The target was a ribose-phosphate pyrophosphokinase N-terminal domain-containing protein from the FCB group.

Target sequence, possibly a single domain: MPELKLFAGRSNPRLAERIAKLVGQRLGECQIRNFSDGEIWVKYAENIRGSDVFIIQSTNPPADNLMELLIMVDAARRASARRVTAVIP

Starting nanobody, numbered sequentially along its chain: QVQLVESGGGLVQAGGSLRLSCAASGSISSDNSTGWYRQAPGKQRELVATILTTGITYYADSVKGRFTISRDNAKNTVYLQMNSLKPEDTAVYYCRHIQYTDDGRLAYWGQGTQVTVSS

The two are predicted to dock like this:
Amino acid sequence: MPELKLFAGRSNPRLAERIAKLVGQRLGECQIRNFSDGEIWVKYAENIRGSDVFIIQSTNPPADNLMELLIMVDAARRASARRVTAVIP
Amino acid sequence: QVQLVESGGGLVQAGGSLRLSCAASGSISSDNSTGWYRQAPGKQRELVATILTTGITYYADSVKGRFTISRDNAKNTVYLQMNSLKPEDTAVYYCRHIQYTDDGRLAYWGQGTQVTVSS
């Protein structure tokens, strides 16, 4: 009975919305920011504790896209998601 | 506040190995990550490797397969094992330590350690 939660990074928001629509889910609320030094920061704006979290992110160059995915996975683990799955189109 | 001391740099022949250490002291939280960056003369500082709070690692393509980042939480120390070194790896290596808070983060830089790889 774990709740499924779907999130997207910033690499291809149009594709992420299309995937969410096909699956019949909305994208969850997630804050993704860059600090002045370019560092990526992620905070989930929904309770994801005990949920199955899926993160949609295209990882094509630049390397920031892959780093953003990794930071999103790391943040989901810190927030006690039951399972974190990367969806890399 | 956190202080970082890098060590382990030096001069080495191409093909050789070095292990860099980044020892953190002060008020260290359990939710932290550490990255290694390098800067060669006349070039921008670039990310080499990162270990995130839950142990996820990242490597730049130029070092993948040759460098390994690891963490010893008991010693508050992060290591960069550098194997199969090339002259192109010559740079000052810096560690960057990030502690995450509820609404932001605290970031610290070390002083740097020189790595020189001779052909």

All structures and binding effects described here were predicted by computation, not measured in a laboratory.

The substitution R105G, in the binder's CDR3, was a predicted improvement. The arginine had packed against target F35 and formed a salt bridge with target D37, whereas glycine only grazed F35 and W41. Binder T53 also lost a hydrogen bond to target D74. In exchange, binder I98 packed against F35 and binder T101 gained a backbone hydrogen bond to W41, suggesting that removing the side chain let the loop settle against the target's strands. R105G was carried forward.

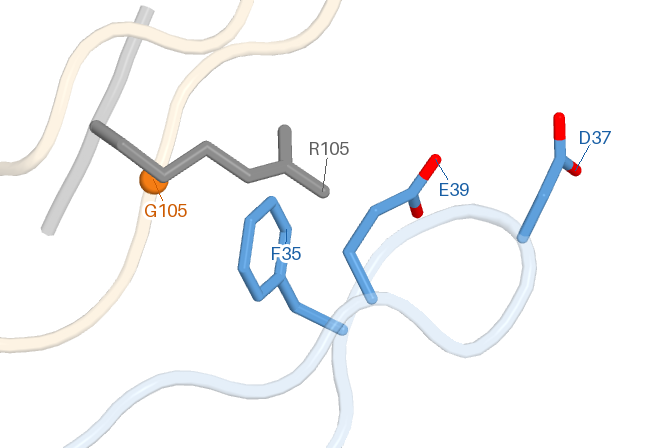
R105G beside target F35, D37 and E39, with the old side chain in gray, the new one in orange and target residues in blue. Dashes in these pictures mark polar contacts in a single prediction; the text goes by what most predictions agree on, which may be fewer bonds.

The T53N variant, altered in CDR2, was expected to bind more weakly than the best design so far. Like threonine, asparagine made a backbone hydrogen bond to target D74 and packed against target R78. The local contacts therefore did not explain the decline, although the distant bond between binder T101 and target W41 was lost.

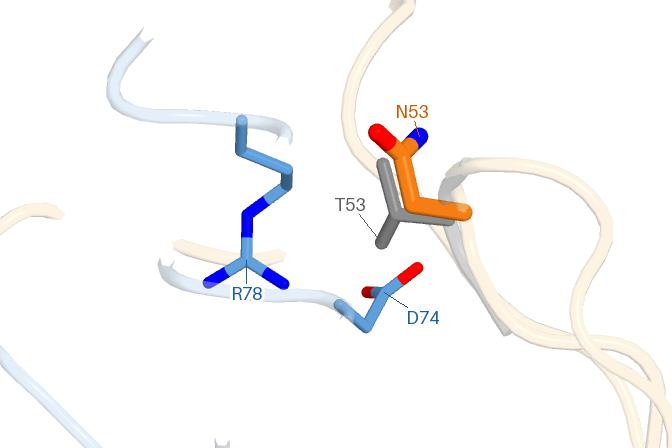
T53N with target D74 and R78.

With D102W in CDR3, the binder was predicted to hold the target far less firmly. Aspartate had only brushed target W41 and K43, while tryptophan made a backbone hydrogen bond to K43. Binder Y100 gained packing on W41 and binder T53 regained its bond to target D74, but the T101 bond to W41 disappeared. The bulky ring may have shifted the loop at a cost these gains could not repay.

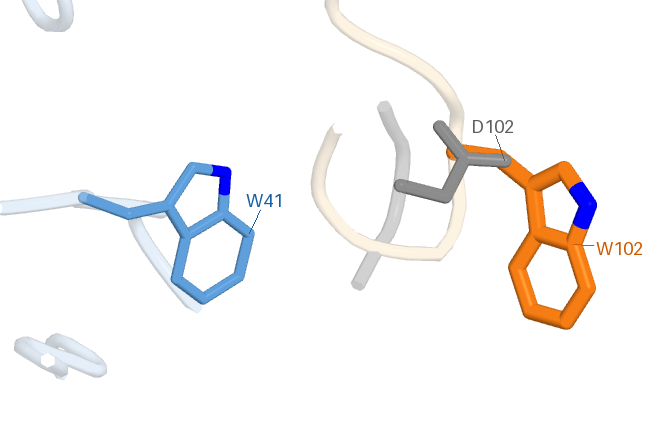
D102W with target W41.

Y58I, in CDR2, was a large predicted setback. Tyrosine had covered L66, M67 and L70, a hydrophobic patch on a target helix, and with isoleucine the binder could not be placed with confidence. A shorter, branched side chain, though hydrophobic, probably could not replace the broad aromatic ring.

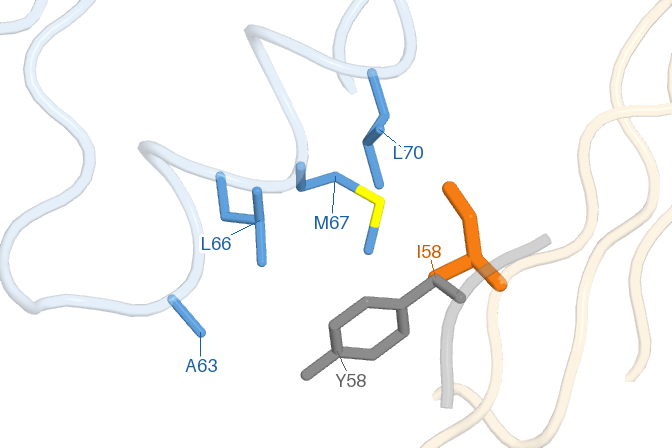
Y58I with target A63, L66, M67 and L70.

The G104R variant, in CDR3, was expected to bind much more weakly than the best design so far. Arginine kept glycine's backbone hydrogen bond to target W41 and added no contact, while binder I56 lost its packing on target R77. This small change hardly accounted for the decline, and the loop may have depended on backbone angles that glycine adopts most easily.

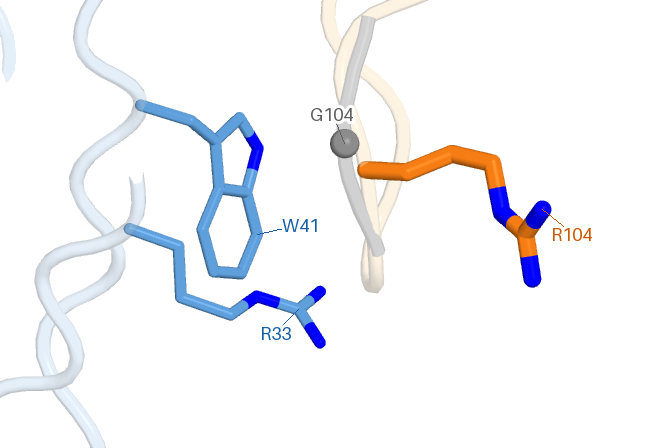
G104R with target R33 and W41.

With Y100W in CDR3, the modelled binder held the target far less firmly. Tyrosine had lightly touched target I40, W41 and R78, whereas tryptophan packed against F35, W41 and R78. The closer packing offered no explanation for the result.

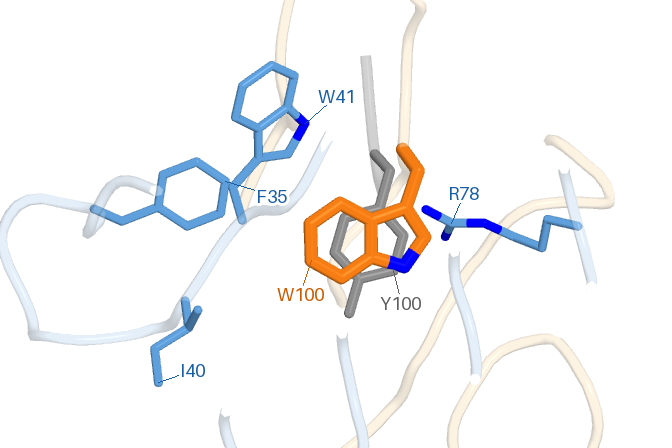
Y100W with target F35, I40, W41 and R78.

G105W was a large setback in the predictions. Where glycine had made little contact, tryptophan lay against target F35, D37, E39 and W41, and binder Y100 also packed on W41. However, binder I98 left F35 and binder T101 lost its bond to W41. Both contacts gained with R105G were thus undone, as though the ring had displaced the rest of the loop.

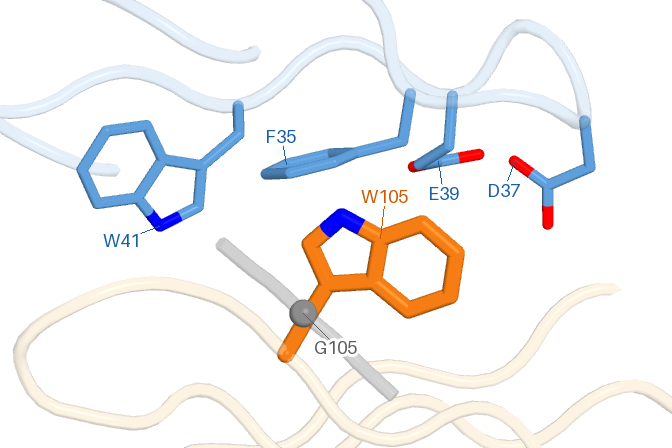
G105W with target F35, D37, E39 and W41.

The G105A variant was also expected to bind much more weakly than the best design so far. Alanine packed against target F35, and binder D31, Y37 and T53 gained contacts with target R78, E39 and D74, respectively. Yet the T101 bond to target W41 was again lost. That a single methyl group cost so much suggested that glycine's flexibility, or its complete lack of a side chain, mattered here.

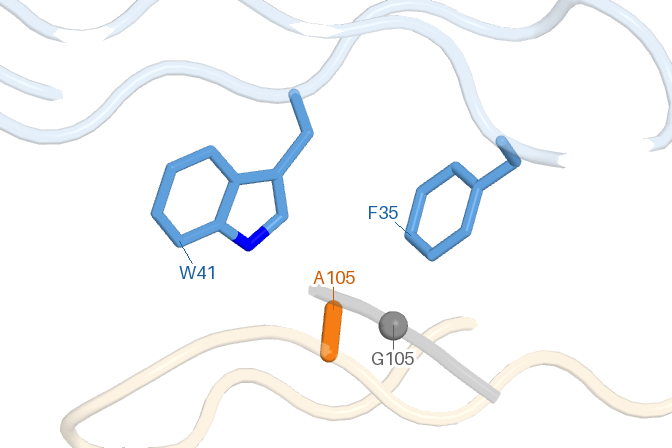
G105A with target F35 and W41.

With L52E in CDR2, the binder was predicted to hold the target far less firmly. Leucine had packed against target L70, I71 and D74, and the variant yielded no reliable bound arrangement. Glutamate would presumably have buried a negative charge against hydrophobic side chains and beside another acid.

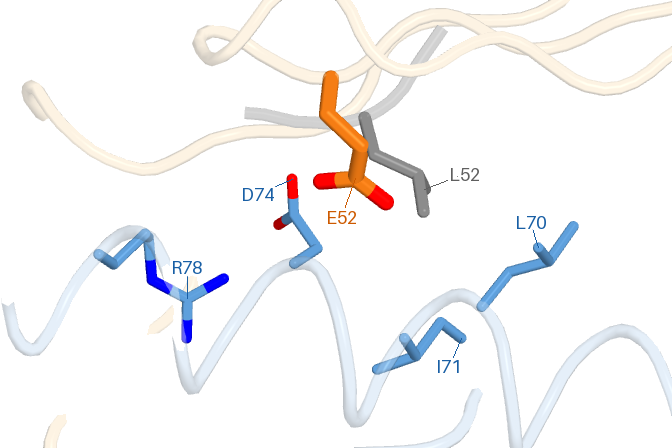
L52E, laid onto the earlier design's pose, with target L70, I71, D74 and R78.

D102M was a large predicted setback. Methionine only grazed target K43, where aspartate had grazed both K43 and W41. Binder Y37 gained a hydrogen bond to target E39, but binder Y58 lost contact with target L66 and the T101 bond to W41 broke. As with tryptophan, replacing the small acid seemed to disturb the neighboring backbone.

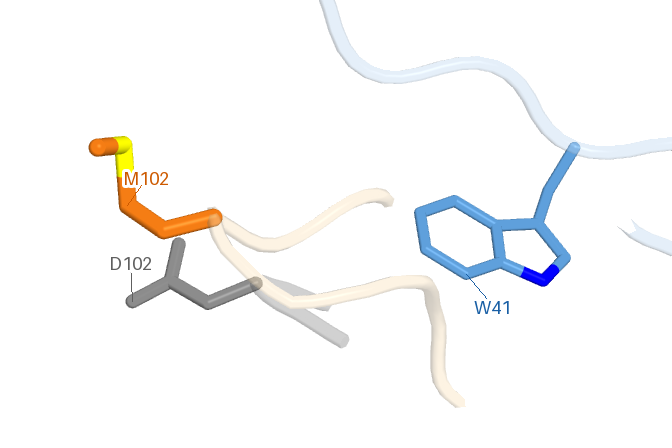
D102M with target W41.

The D31N variant, altered in CDR1, was expected to bind more strongly than the best design so far. Aspartate had scarcely reached target R78, whereas asparagine packed against it and formed a hydrogen bond. Binder T53 regained its bond to target D74, and binder Y100 packed on target F35. Although an acid might seem the natural partner for arginine, the neutral amide may have been easier to bury at the interface. D31N was carried forward alongside R105G.

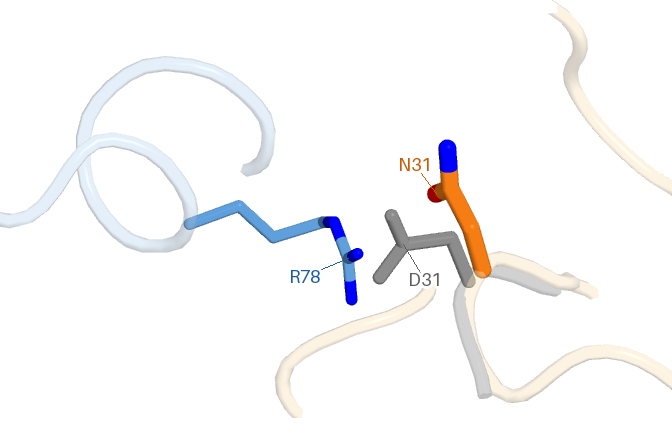
D31N with target R78.

With D102K, the modelled binder held the target less firmly than this new best design. Lysine made a backbone hydrogen bond to target K43, which aspartate had only brushed. However, binder R96 lost a hydrogen bond to target S36, Y100 left target F35, and T101 lost its bond to target W41. All three replacements of D102 broke that last bond, suggesting that aspartate helped shape the loop despite touching the target so little.

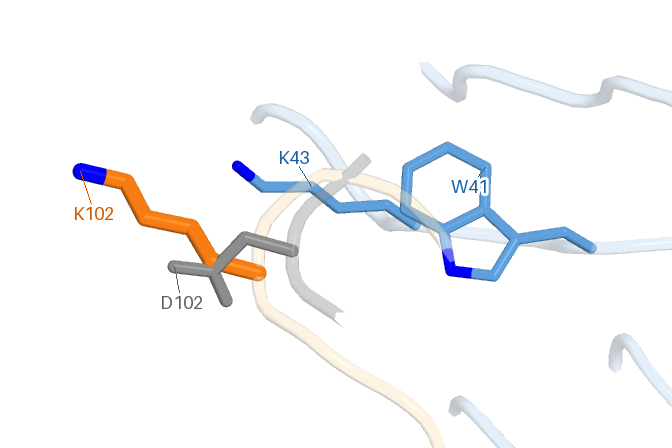
D102K with target W41 and K43.

Y58D was a large setback in the predictions. Aspartate still packed against target M67 and L70 but no longer reached L66. Binder N31, R96 and Y100 also lost contacts with target R78, S36 and F35, respectively. Together with Y58I, this suggested that the hydrophobic patch needed the reach of the tyrosine ring, and a charge there probably added a further penalty.

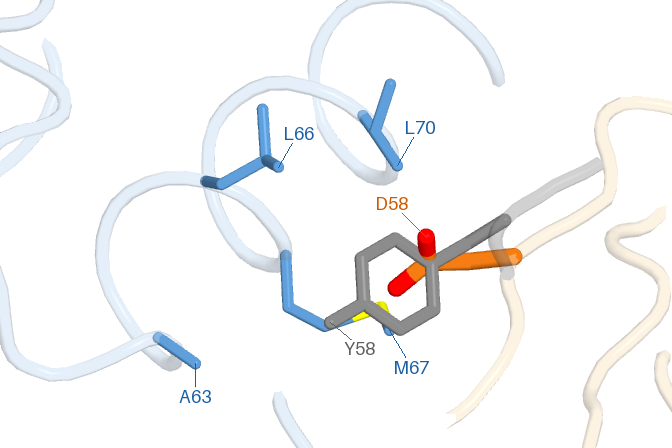
Y58D with target A63, L66, M67 and L70.

The G105Y variant was expected to bind more weakly than the best design so far. Glycine had just touched target F35, while tyrosine packed against F35, D37 and E39 and hydrogen-bonded to D37. In return, binder I98 and Y100 both left F35, and binder R96 lost its bond to target S36. Arginine, tryptophan, alanine and tyrosine had each packed on F35 from this position, and each fared worse than glycine, perhaps because that space was better left to the rest of the loop.

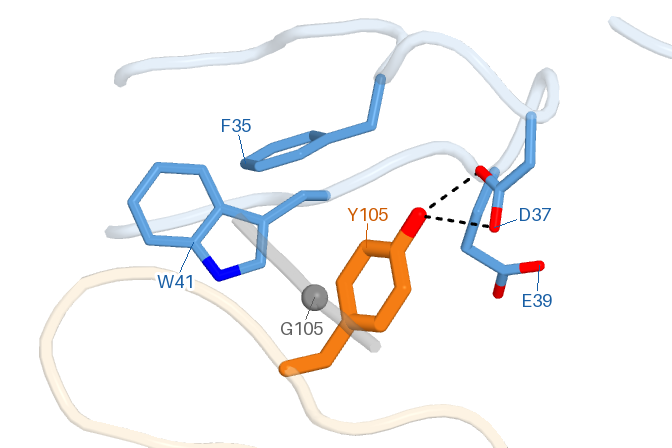
G105Y with target F35, D37, E39 and W41.

With G104W, the binder was predicted to hold the target far less firmly. Glycine's backbone hydrogen bond to target W41 vanished, and tryptophan found no lasting contact. Binder Y37 gained a hydrogen bond to target E39 and binder D103 a salt bridge to target K43, but binder N31, R96 and I98 lost contacts with target R78, S36 and F35. As with G104R, the result was consistent with a loop shape that required glycine.

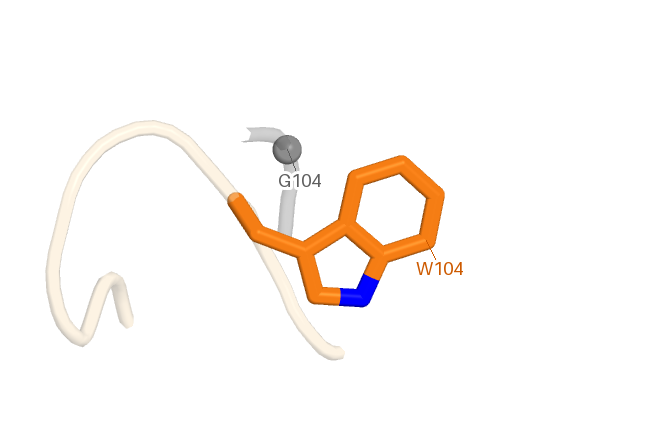
G104W, with the old binder laid onto the new pose and no target residue close enough to be drawn.

Y100W, this time made on the design carrying N31, was a predicted setback. Tyrosine had packed against target F35, whereas tryptophan packed against target W41. Binder I98 also left F35, and the hydrogen bonds from binder T53 to target D74 and from binder R96 to target S36 were lost. Tryptophan fared worse in both backgrounds, possibly because its larger ring fitted the loop poorly, although the contacts pointed to no shared cause.

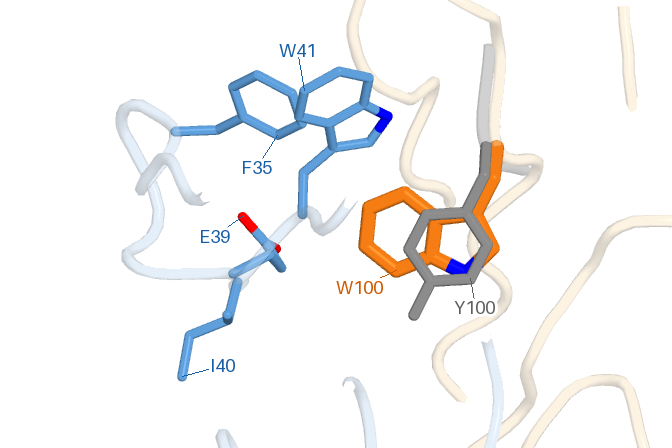
Y100W with target F35, E39, I40 and W41.

The best design overall carried R105G and D31N. It was predicted to bind far better than the starting nanobody, and its interface was modelled with confidence.

Final sequence: QVQLVESGGGLVQAGGSLRLSCAASGSISSNNSTGWYRQAPGKQRELVATILTTGITYYADSVKGRFTISRDNAKNTVYLQMNSLKPEDTAVYYCRHIQYTDDGGLAYWGQGTQVTVSS

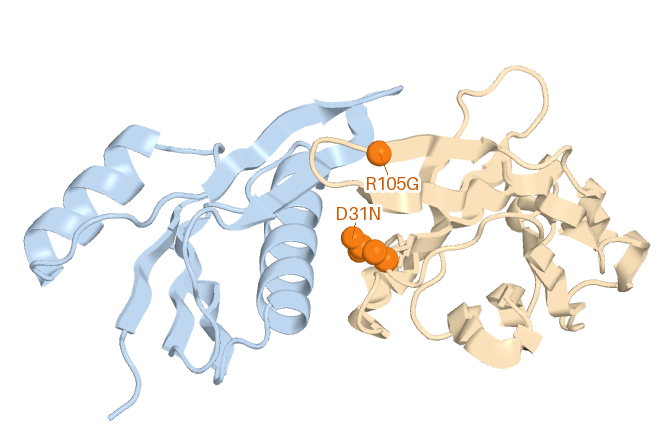
The whole final complex, with the target in pale blue, the binder in pale orange and the side chains that differ from the start as orange spheres.

On the target's helical surface, the predictions favored hydrophobic coverage with a polar rim. Binder Y58 supplied an aromatic ring over target L66, M67 and L70, while binder L52 and I56 supplied aliphatic side chains against L70, I71 and V73. Binder T53 and T54 hydrogen-bonded to target D74, and a neutral amide at binder position 31 was preferred to an acid beside target R78.

Along the target's strands and adjoining loop, the predictions favored a CDR3 able to lie close. Binder T101 and G104 made backbone hydrogen bonds to target W41, and binder I98 and Y100 packed on target F35. Binder R96 supplied a positive charge for target D37 and E39 and a hydrogen bond to S36, while framework W109 also bonded to D37. The predictions favored keeping glycine at binder positions 104 and 105, aspartate at 102 and threonine at 53. They disfavored acids on the hydrophobic patch, a smaller residue at 58 and added bulk in CDR3, even where that bulk made more contacts of its own.